# Side-chain changes in a minibinder against the phosphohistidine phosphatase SixA

The target was the phosphohistidine phosphatase SixA from an Acidobacteriota bacterium.

Target sequence: MHHRNCEQDHWGADMRLYLLRHAVAVRRATPGVDDEARPLSEDGIRKMKKSAAGLKALGLAPDVILTSPLPRATQTVEIIRAAVGALAELLPVEALAPSGHRDDLYEEIRKHPKAREIMLVGHQPSLGEIAGEIAFGSPACTLELRKAGACAIELERLSPTPRGTLLWLLKPSILRALR

Starting binder: MKLEGIMEIDFKYNGKKYSIEVPGIIEDDDDISLPDSVKTYDLDDLKVKVTVEKNKIKLKIKEKK

In silico complex, binder last:
């Protein structure tokens, strides 16, 4: 047996995952706007800046930011990095795109064994499926995240099945109230 | 700033929507304080056991018979 297959996830202490749903984008079916290329709306940007200040107030300091490559997610990340994680390694990953698969995301996380805090920026329902599986221990669960809403999970392991504990789940209105 | 309230956890299980509430306080300087507790929420088709210990929320679902 190859010894690497016998090793567990190697982030030393439990890893902190932050799951953030992208901010509000311009409406779907807007003439002349490709659905996948929809940018953040002006109101979405304004509110996301306030939410980012709230995340800073909570003490988030991601070492790594994994993001959906879609513009609404990467624009959200730009706002986040201005408030927290300016020095974080930033990686666009297809596993966080709407068509991405959970197993591919878990493999991406495994590439960062020394990270203490990883932020995932993506979409529903996929983020909620990830959070639900880890926090409830069941792939049948989907946690509901609002646009610009976030949750924090202390990840215990990804193998043989993902497991962790929920630390908090916050609506964007609560995040905007922190400063 | 001090925010007192209930952390609302909305979720779907097998396509059906549920909501449970976990009391919590958000303090200045990034502290979230969750009182230690064990509570079982008796919902339509399932029960959810919520254990809060040292600001960690463990969630377990059990389907009803």
């Amino acid at each position: 047996m190859h010894h690497r297959n016998c090793e567990q996830d190697h982030w030393g202490a439990d890893m902190r995952l932050y799951l953030l749903r992208h901010a509000v984008a311009v409406r779907r079916a807007t003439p002349g706007v490709d659905d996948e290329a929809r940018p953040l709306s002006e109101d979405g940007i304004r509110k996301m800046k306030k939410s980012a200040a709230g995340l800073k107030a909570l003490g988030l300091a991601p070492d790594v930011i994994l993001t959906s490559p879609l513009p609404r997610a990467t624009q959200t990340v730009e706002i986040i990095r201005a408030a927290v994680g300016a020095l974080a390694e930033l990686l666009p990953v297809e596993a966080l795109a709407p068509s991405g698969h959970r197993d591919d995301l878990y493999e991406e996380i495994r590439k960062h064994p020394k990270a203490r805090e990883i932020m995932l920026v993506g979409h529903q329902p996929s983020l909620g499926e990830i959070a639900g599986e880890i926090a409830f221990g069941s792939p049948a669960c989907t946690l509901e995240l609002r646009k610009a809403g976030a949750c924090a999970i202390e990840l215990e392991r990804l193998s043989p099945t993902p497991r962790g504990t929920l630390l908090w789940l916050l609506k964007p209105s609560i995040l905007r109230a922190l400063r | 700033m001090k925010l007192e309230g209930i952390m609302e956890i909305d979720f779907k299980y097998n396509g059906k929507k549920y909501s449970i509430e976990v009391p919590g306080i958000i303090e200045d300087d990034d502290d979230i304080s969750l009182p230690d507790s064990v509570k079982t929420y008796d919902l339509d088709d399932l029960k959810v056991k919520v254990t809060v210990e040292k600001n960690k929320i463990k969630l377990k679902i059990k389907e009803k018979k």

Every structure and binding effect described here was predicted by computation rather than measured.

## 1. Phe11Val

As a result of Phe11Val, much of the predicted affinity was lost, and the starting design remained the template, the design on which the next change was made. Phe11, in the binder's first strand, had rested against the target's Phe136 and Leu143. With valine, no reliable complex emerged. Valine is also hydrophobic, but was probably too short to fill the ring's place.

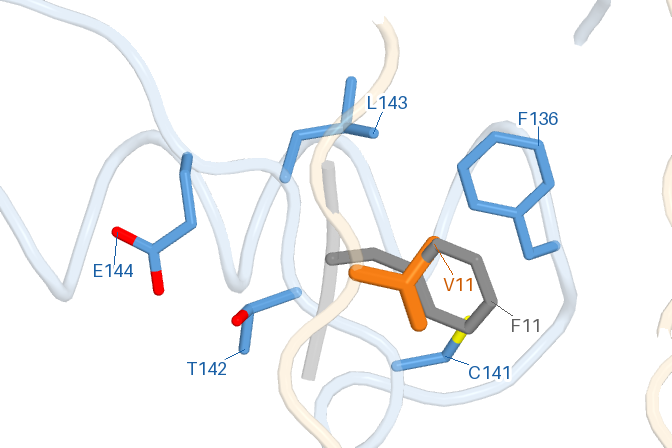
Phe11Val near target Phe136, Leu143 and Glu144, with the old side chain gray, the new one orange and target residues blue. Throughout, dashed lines are the polar contacts of just the one model drawn; the text goes by what most predictions agree on, which may be fewer bonds.

## 2. Met1Leu

Met1Leu made the binder bind less well in the prediction and was discarded. The methionine, in the binder's terminal loop, had lain against target Ala177, whereas leucine only grazed Ala177, Leu178 and Arg179. An unbranched, flexible side chain may have settled more easily on this end of the target.

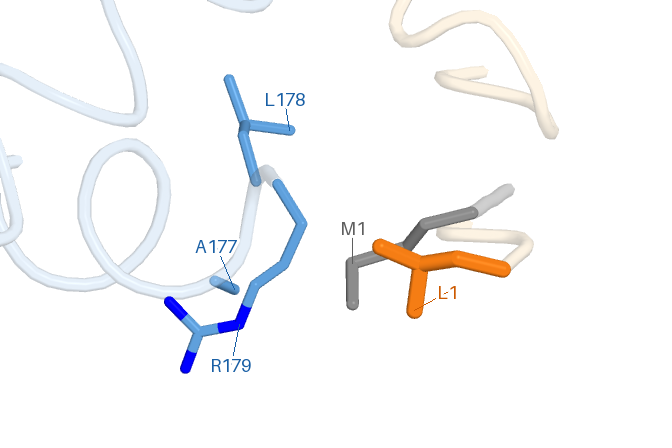
Met1Leu beside target Ala177, Leu178 and Arg179.

## 3. Phe11Tyr

Following Phe11Tyr, the binder was predicted to bind far more weakly, and the template stood. The variant had no dependable pose. Tyrosine kept the ring that had met target Phe136 and Leu143, so its added hydroxyl was presumably too bulky or too polar for that greasy site.

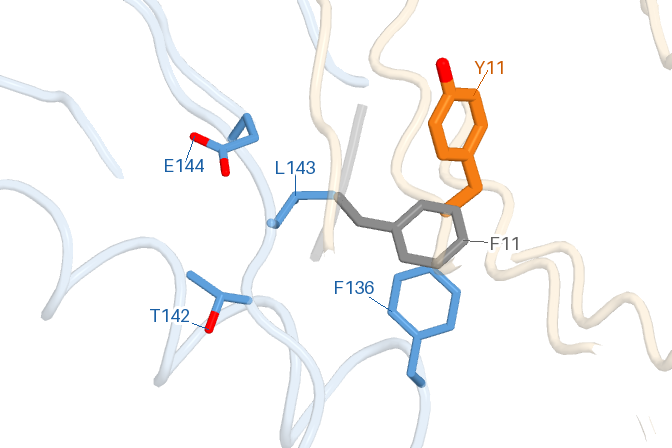
Phe11Tyr, laid onto the template's pose, near target Phe136 and Leu143.

## 4. Ile57Glu

Swapping in Ile57Glu left a much weaker predicted binder, which was set aside. Ile57, in the binder's sixth strand, had packed against target Leu166 and shared a backbone hydrogen bond with it. The glutamate variant could not be placed with confidence, plausibly because a charge is costly to bury against leucine.

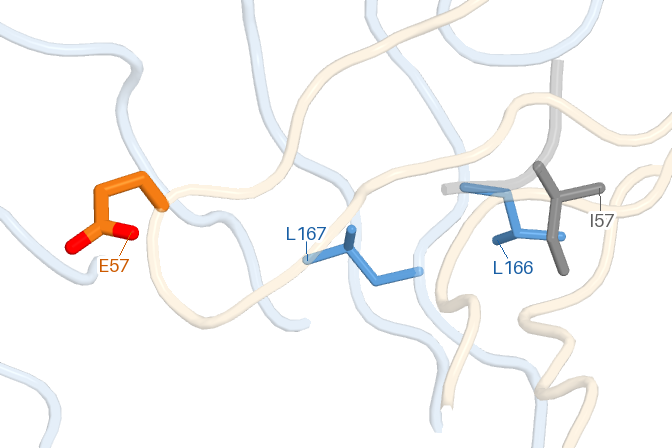
Ile57Glu, laid onto the template's pose, beside target Leu166 and Leu167.

## 5. Lys56Glu

Lys56Glu was flagged as probably far looser than the template and was dropped. Lys56, also in the binder's sixth strand, had formed a salt bridge with target Glu154. Glutamate only brushed target Thr165, Leu166 and Leu167, and binder Met1 lost its contact with target Ala177. Reversing the charge removed an attraction and may have introduced repulsion.

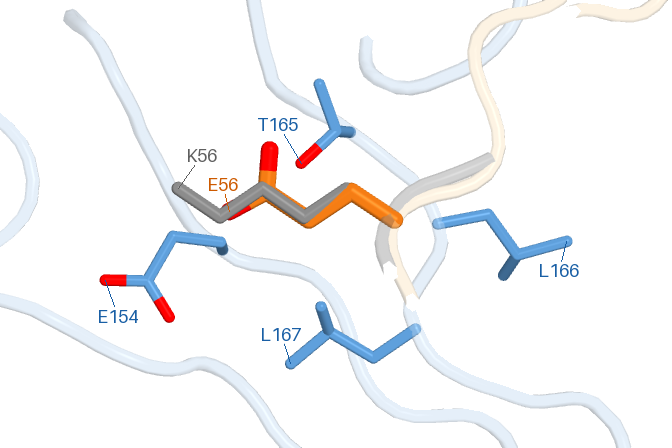
Lys56Glu near target Glu154, Thr165, Leu166 and Leu167.

## 6. Gly24Tyr

In the presence of Gly24Tyr, predicted binding appeared enhanced, and this variant became the template. Gly24, in the binder's second strand, had made no lasting contact, while tyrosine lightly touched target Ile174. Binder Ile26 gained packing on target Leu58, although binder Met1 left target Ala177 and binder Ile9 left target Leu166 and Leu169. These mixed shifts did not clearly explain the gain. Tyrosine favors strands far more than glycine does, so it may have steadied the binder's sheet.

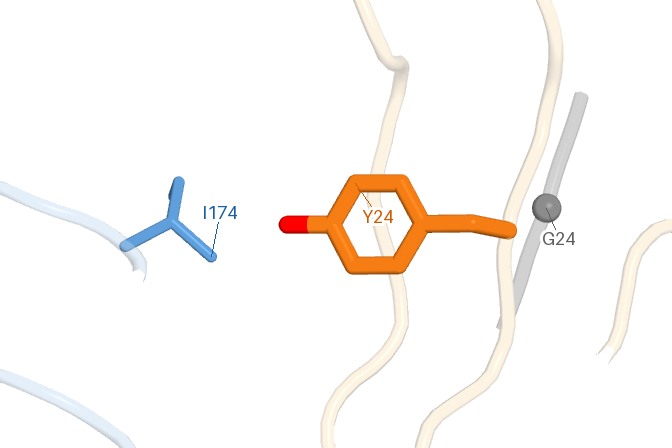
Gly24Tyr beside target Ile174.

## 7. Phe11Glu

As a result of Phe11Glu, computed affinity fell sharply, and the change was rejected. In the current template, binder Phe11 lay against target Cys141 and Leu143. Glutamate yielded no credible complex, consistent with the cost of putting a carboxylate in place of a ring among nonpolar side chains.

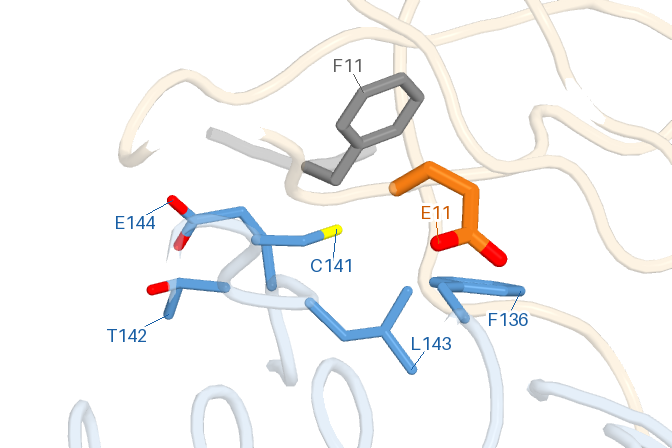
Phe11Glu, laid onto the template's pose, near target Phe136, Cys141 and Leu143.

## 8. Leu59Trp

Leu59Trp made the binder bind about as well as before in the model and was not retained. Leu59, in the binder's sixth strand, had contacted target Phe136, and tryptophan extended this to Cys141 and Leu143. Binder Ile9 and Ile32 also gained packing on target Leu169 and Leu170, respectively. The site evidently had room for a larger hydrophobic group, but broader contact brought no clear benefit.

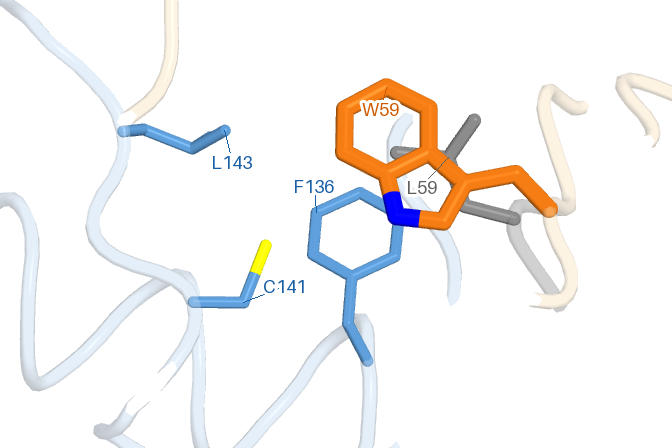
Leu59Trp beside target Phe136, Cys141 and Leu143.

## 9. Phe11Asn

Following Phe11Asn, the binder was expected to bind much more weakly, so phenylalanine stayed. The packing against target Cys141 and Leu143 gave way to an uncertain pose. A small neutral amide fared poorly just as glutamate had, suggesting that the position needed a well-fitted nonpolar group and not merely an uncharged one.

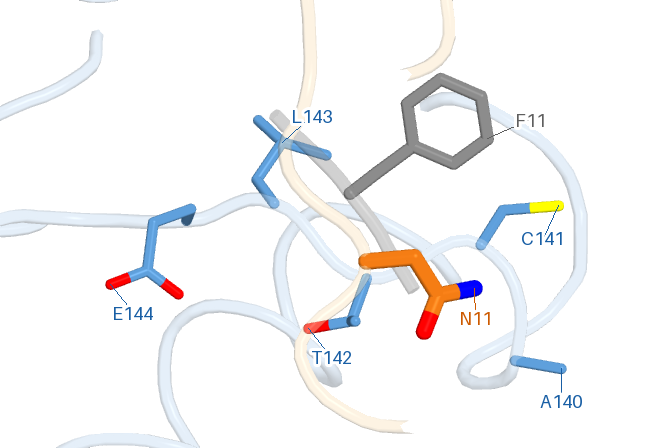
Phe11Asn near target Cys141, Thr142 and Leu143.

## 10. Asn55Phe

Swapping in Asn55Phe left the binder far weaker by prediction, and it was not adopted. Asn55, in the loop before the binder's sixth strand, had only skimmed target Leu166 and Leu167, yet the variant had no trustworthy pose. So slight a contact did not explain the loss. Asparagine tolerates turn conformations that phenylalanine disfavors, so the loop itself may have suffered.

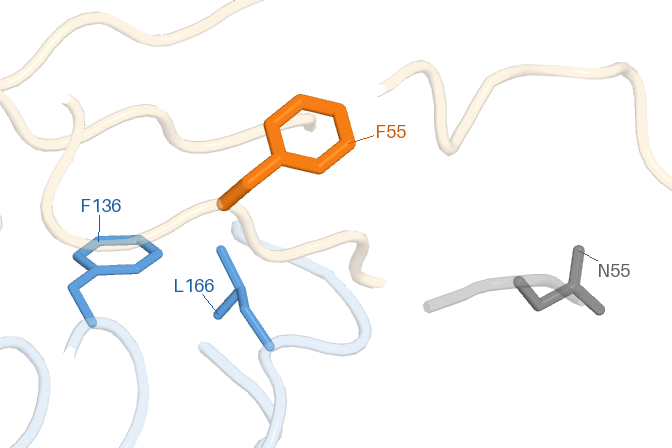
Asn55Phe, laid onto the template's pose, near target Phe136 and Leu166.

## 11. Ile57Ala

Ile57Ala was flagged as probably indistinguishable from the template in predicted binding, and isoleucine was kept. Alanine preserved both the backbone hydrogen bond and the packing with target Leu166. Binder Ile9 regained contact with Leu166, binder Lys56 packed on target Glu154 and Leu167, and binder Lys12 lost packing on target Glu144. Read alongside Ile57Glu, this suggested that nonpolar character mattered more here than size.

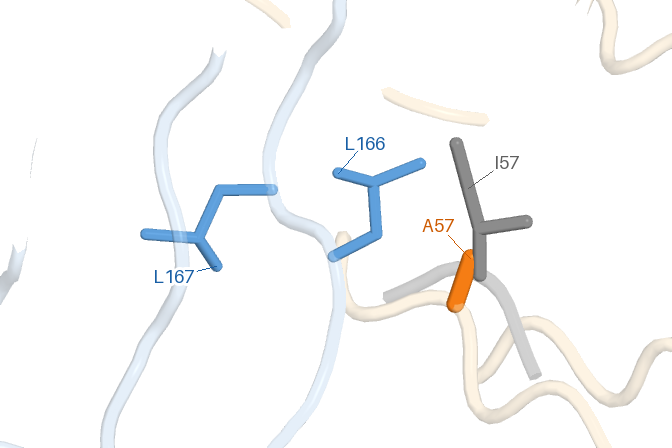
Ile57Ala beside target Leu166 and Leu167.

## 12. Lys12Phe

In the presence of Lys12Phe, modelled binding appeared essentially unaffected, and the template was unchanged. Both residues, in the binder's first strand, made a backbone hydrogen bond with target Thr142 and leaned on target Glu144. In the variant, binder Lys17 formed a salt bridge with Glu144, but binder Asp10 came close to that same negative charge, and binder Asn14 lost its backbone bond to target Ala140. Position 12 seemed to contribute mainly through its backbone.

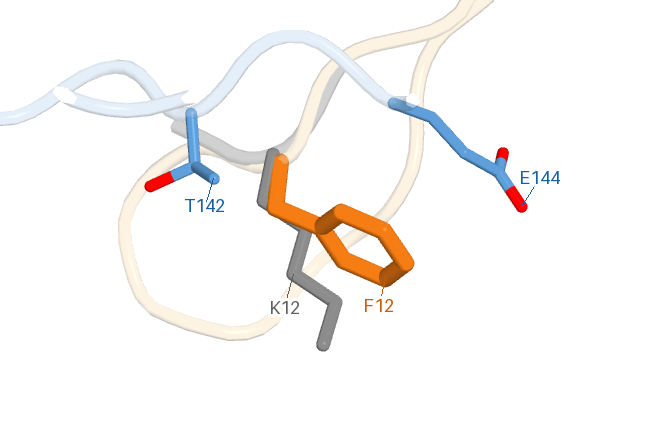
Lys12Phe beside target Thr142 and Glu144.

## 13. Tyr24Ile

As a result of Tyr24Ile, predicted affinity was lost, and tyrosine was retained. The light touch on target Ile174 became an equally light one on Leu170. Binder Ile32 replaced Ile26 against target Leu58, and binder Ile61 packed on target Cys141. Isoleucine also favors strands, so that preference alone could not account for tyrosine's advantage. The ring's shape or reach may have mattered.

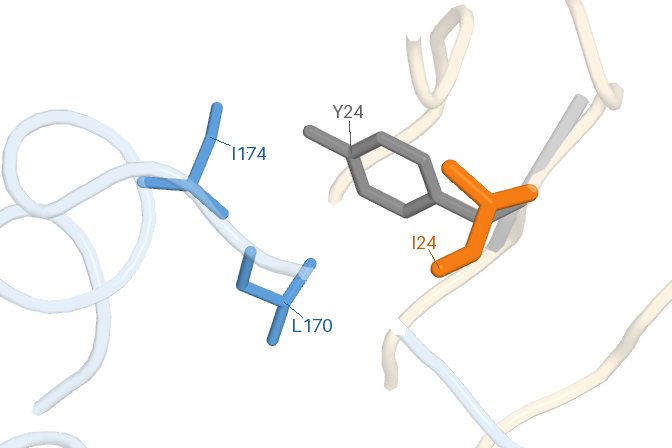
Tyr24Ile near target Leu170 and Ile174.

## 14. Asp30Asn

Asp30Asn made the binder bind better in the prediction, and it joined Tyr24 in a new template. Asp30, in the binder's third strand, had touched target Ala57 and Leu58 in the starting design but had no steady contact in the Tyr24 template. Asparagine packed on Ala57. Binder Ile9, Ile32 and Ile61 gained packing on target Leu166, Leu58 and Cys141, respectively, while binder Lys12 lost it on target Glu144 and binder Ile26 on Leu58. Removing the charge while keeping the shape probably eased the approach to a nonpolar stretch of helix.

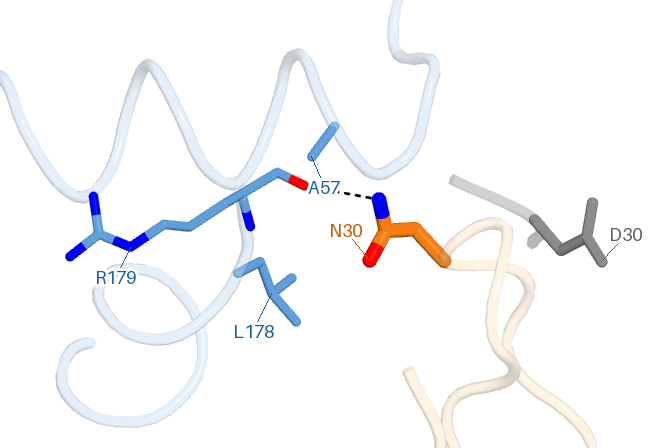
Asp30Asn near target Ala57, Leu178 and Arg179.

## 15. Glu53Lys

Following Glu53Lys, the binder was predicted to bind about as strongly as before, and the change was not kept. Neither residue, in the binder's fifth strand, steadily contacted the target, which probably explains why the charge reversal was tolerated. Elsewhere, binder Leu59 gained contacts with target Ala135 and Arg163, and binder Ile61 with target Ser138, while the first strand lost some with target Ala140 and Cys141.

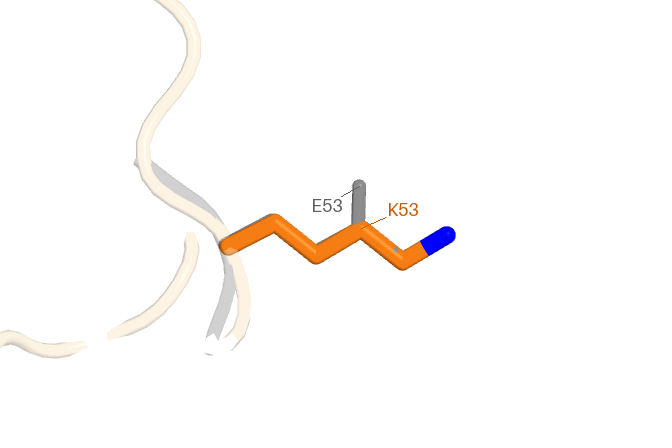
Glu53Lys, with no target residue close enough to be drawn.

## 16. Asp28Pro

Swapping in Asp28Pro left an about equally good predicted binder, and the template stood. Neither residue at this binder loop position held a contact with the target, and the loop apparently accepted proline's rigidity. Binder Leu59 and Ile61 gained packing on target Ala135 and Ser138, respectively, while binder Phe11, Tyr13 and Ile61 lost it on target Cys141.

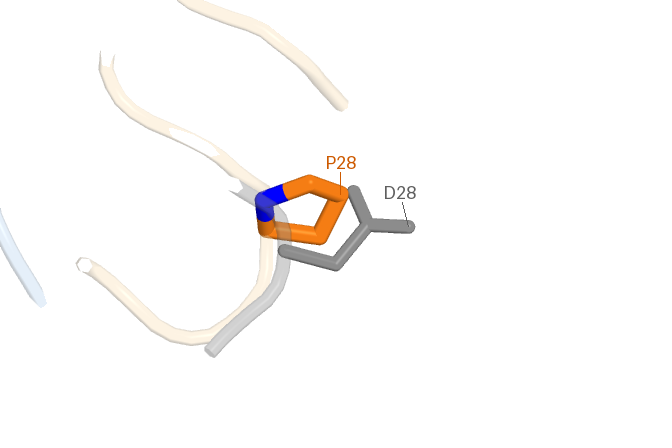
Asp28Pro, with no target residue close enough to be drawn.

## The final design and what the target favors

The best design combined Gly24Tyr and Asp30Asn. It had a confidently modelled interface and was predicted to bind far better than the starting design.

Final binder: MKLEGIMEIDFKYNGKKYSIEVPYIIEDDNDISLPDSVKTYDLDDLKVKVTVEKNKIKLKIKEKK

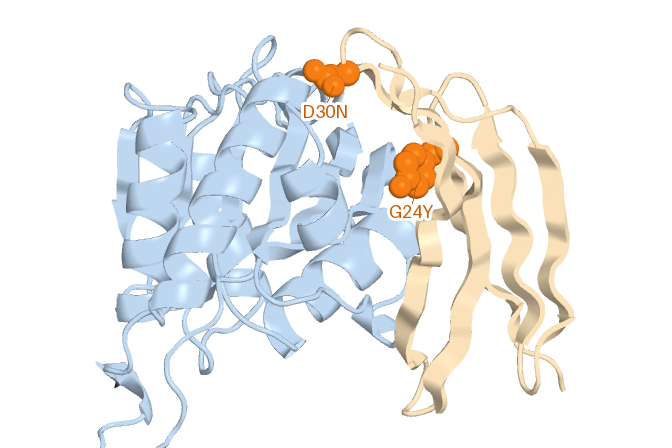
The final complex, with the target pale blue, the binder pale orange and the changed side chains, Tyr24 and Asn30, as orange spheres.

The predictions favored a binder that paired its backbone with the target in two places: binder Asp10, Lys12 and Asn14 along target Glu144, Thr142 and Ala140, and binder Ile57 against target Leu166. Between them, binder Phe11, Leu59 and Ile61 covered the hydrophobic patch around target Phe136, Cys141 and Leu143. Binder Met7 and Ile32 packed on target Trp168, though neither was varied.

Among side chains, the predictions favored phenylalanine at binder position 11, where valine, tyrosine, glutamate and asparagine all fared far worse. They also favored lysine at 56 opposite target Glu154, a nonpolar residue at 57, tyrosine at 24 and a neutral amide at 30. Methionine was preferable to leucine at 1, and asparagine to phenylalanine at 55. Positions 12, 28, 53 and 59 each tolerated the change tried. The models argued against placing acids on the target's hydrophobic surface or facing Glu154, and against assuming that more contact means tighter binding.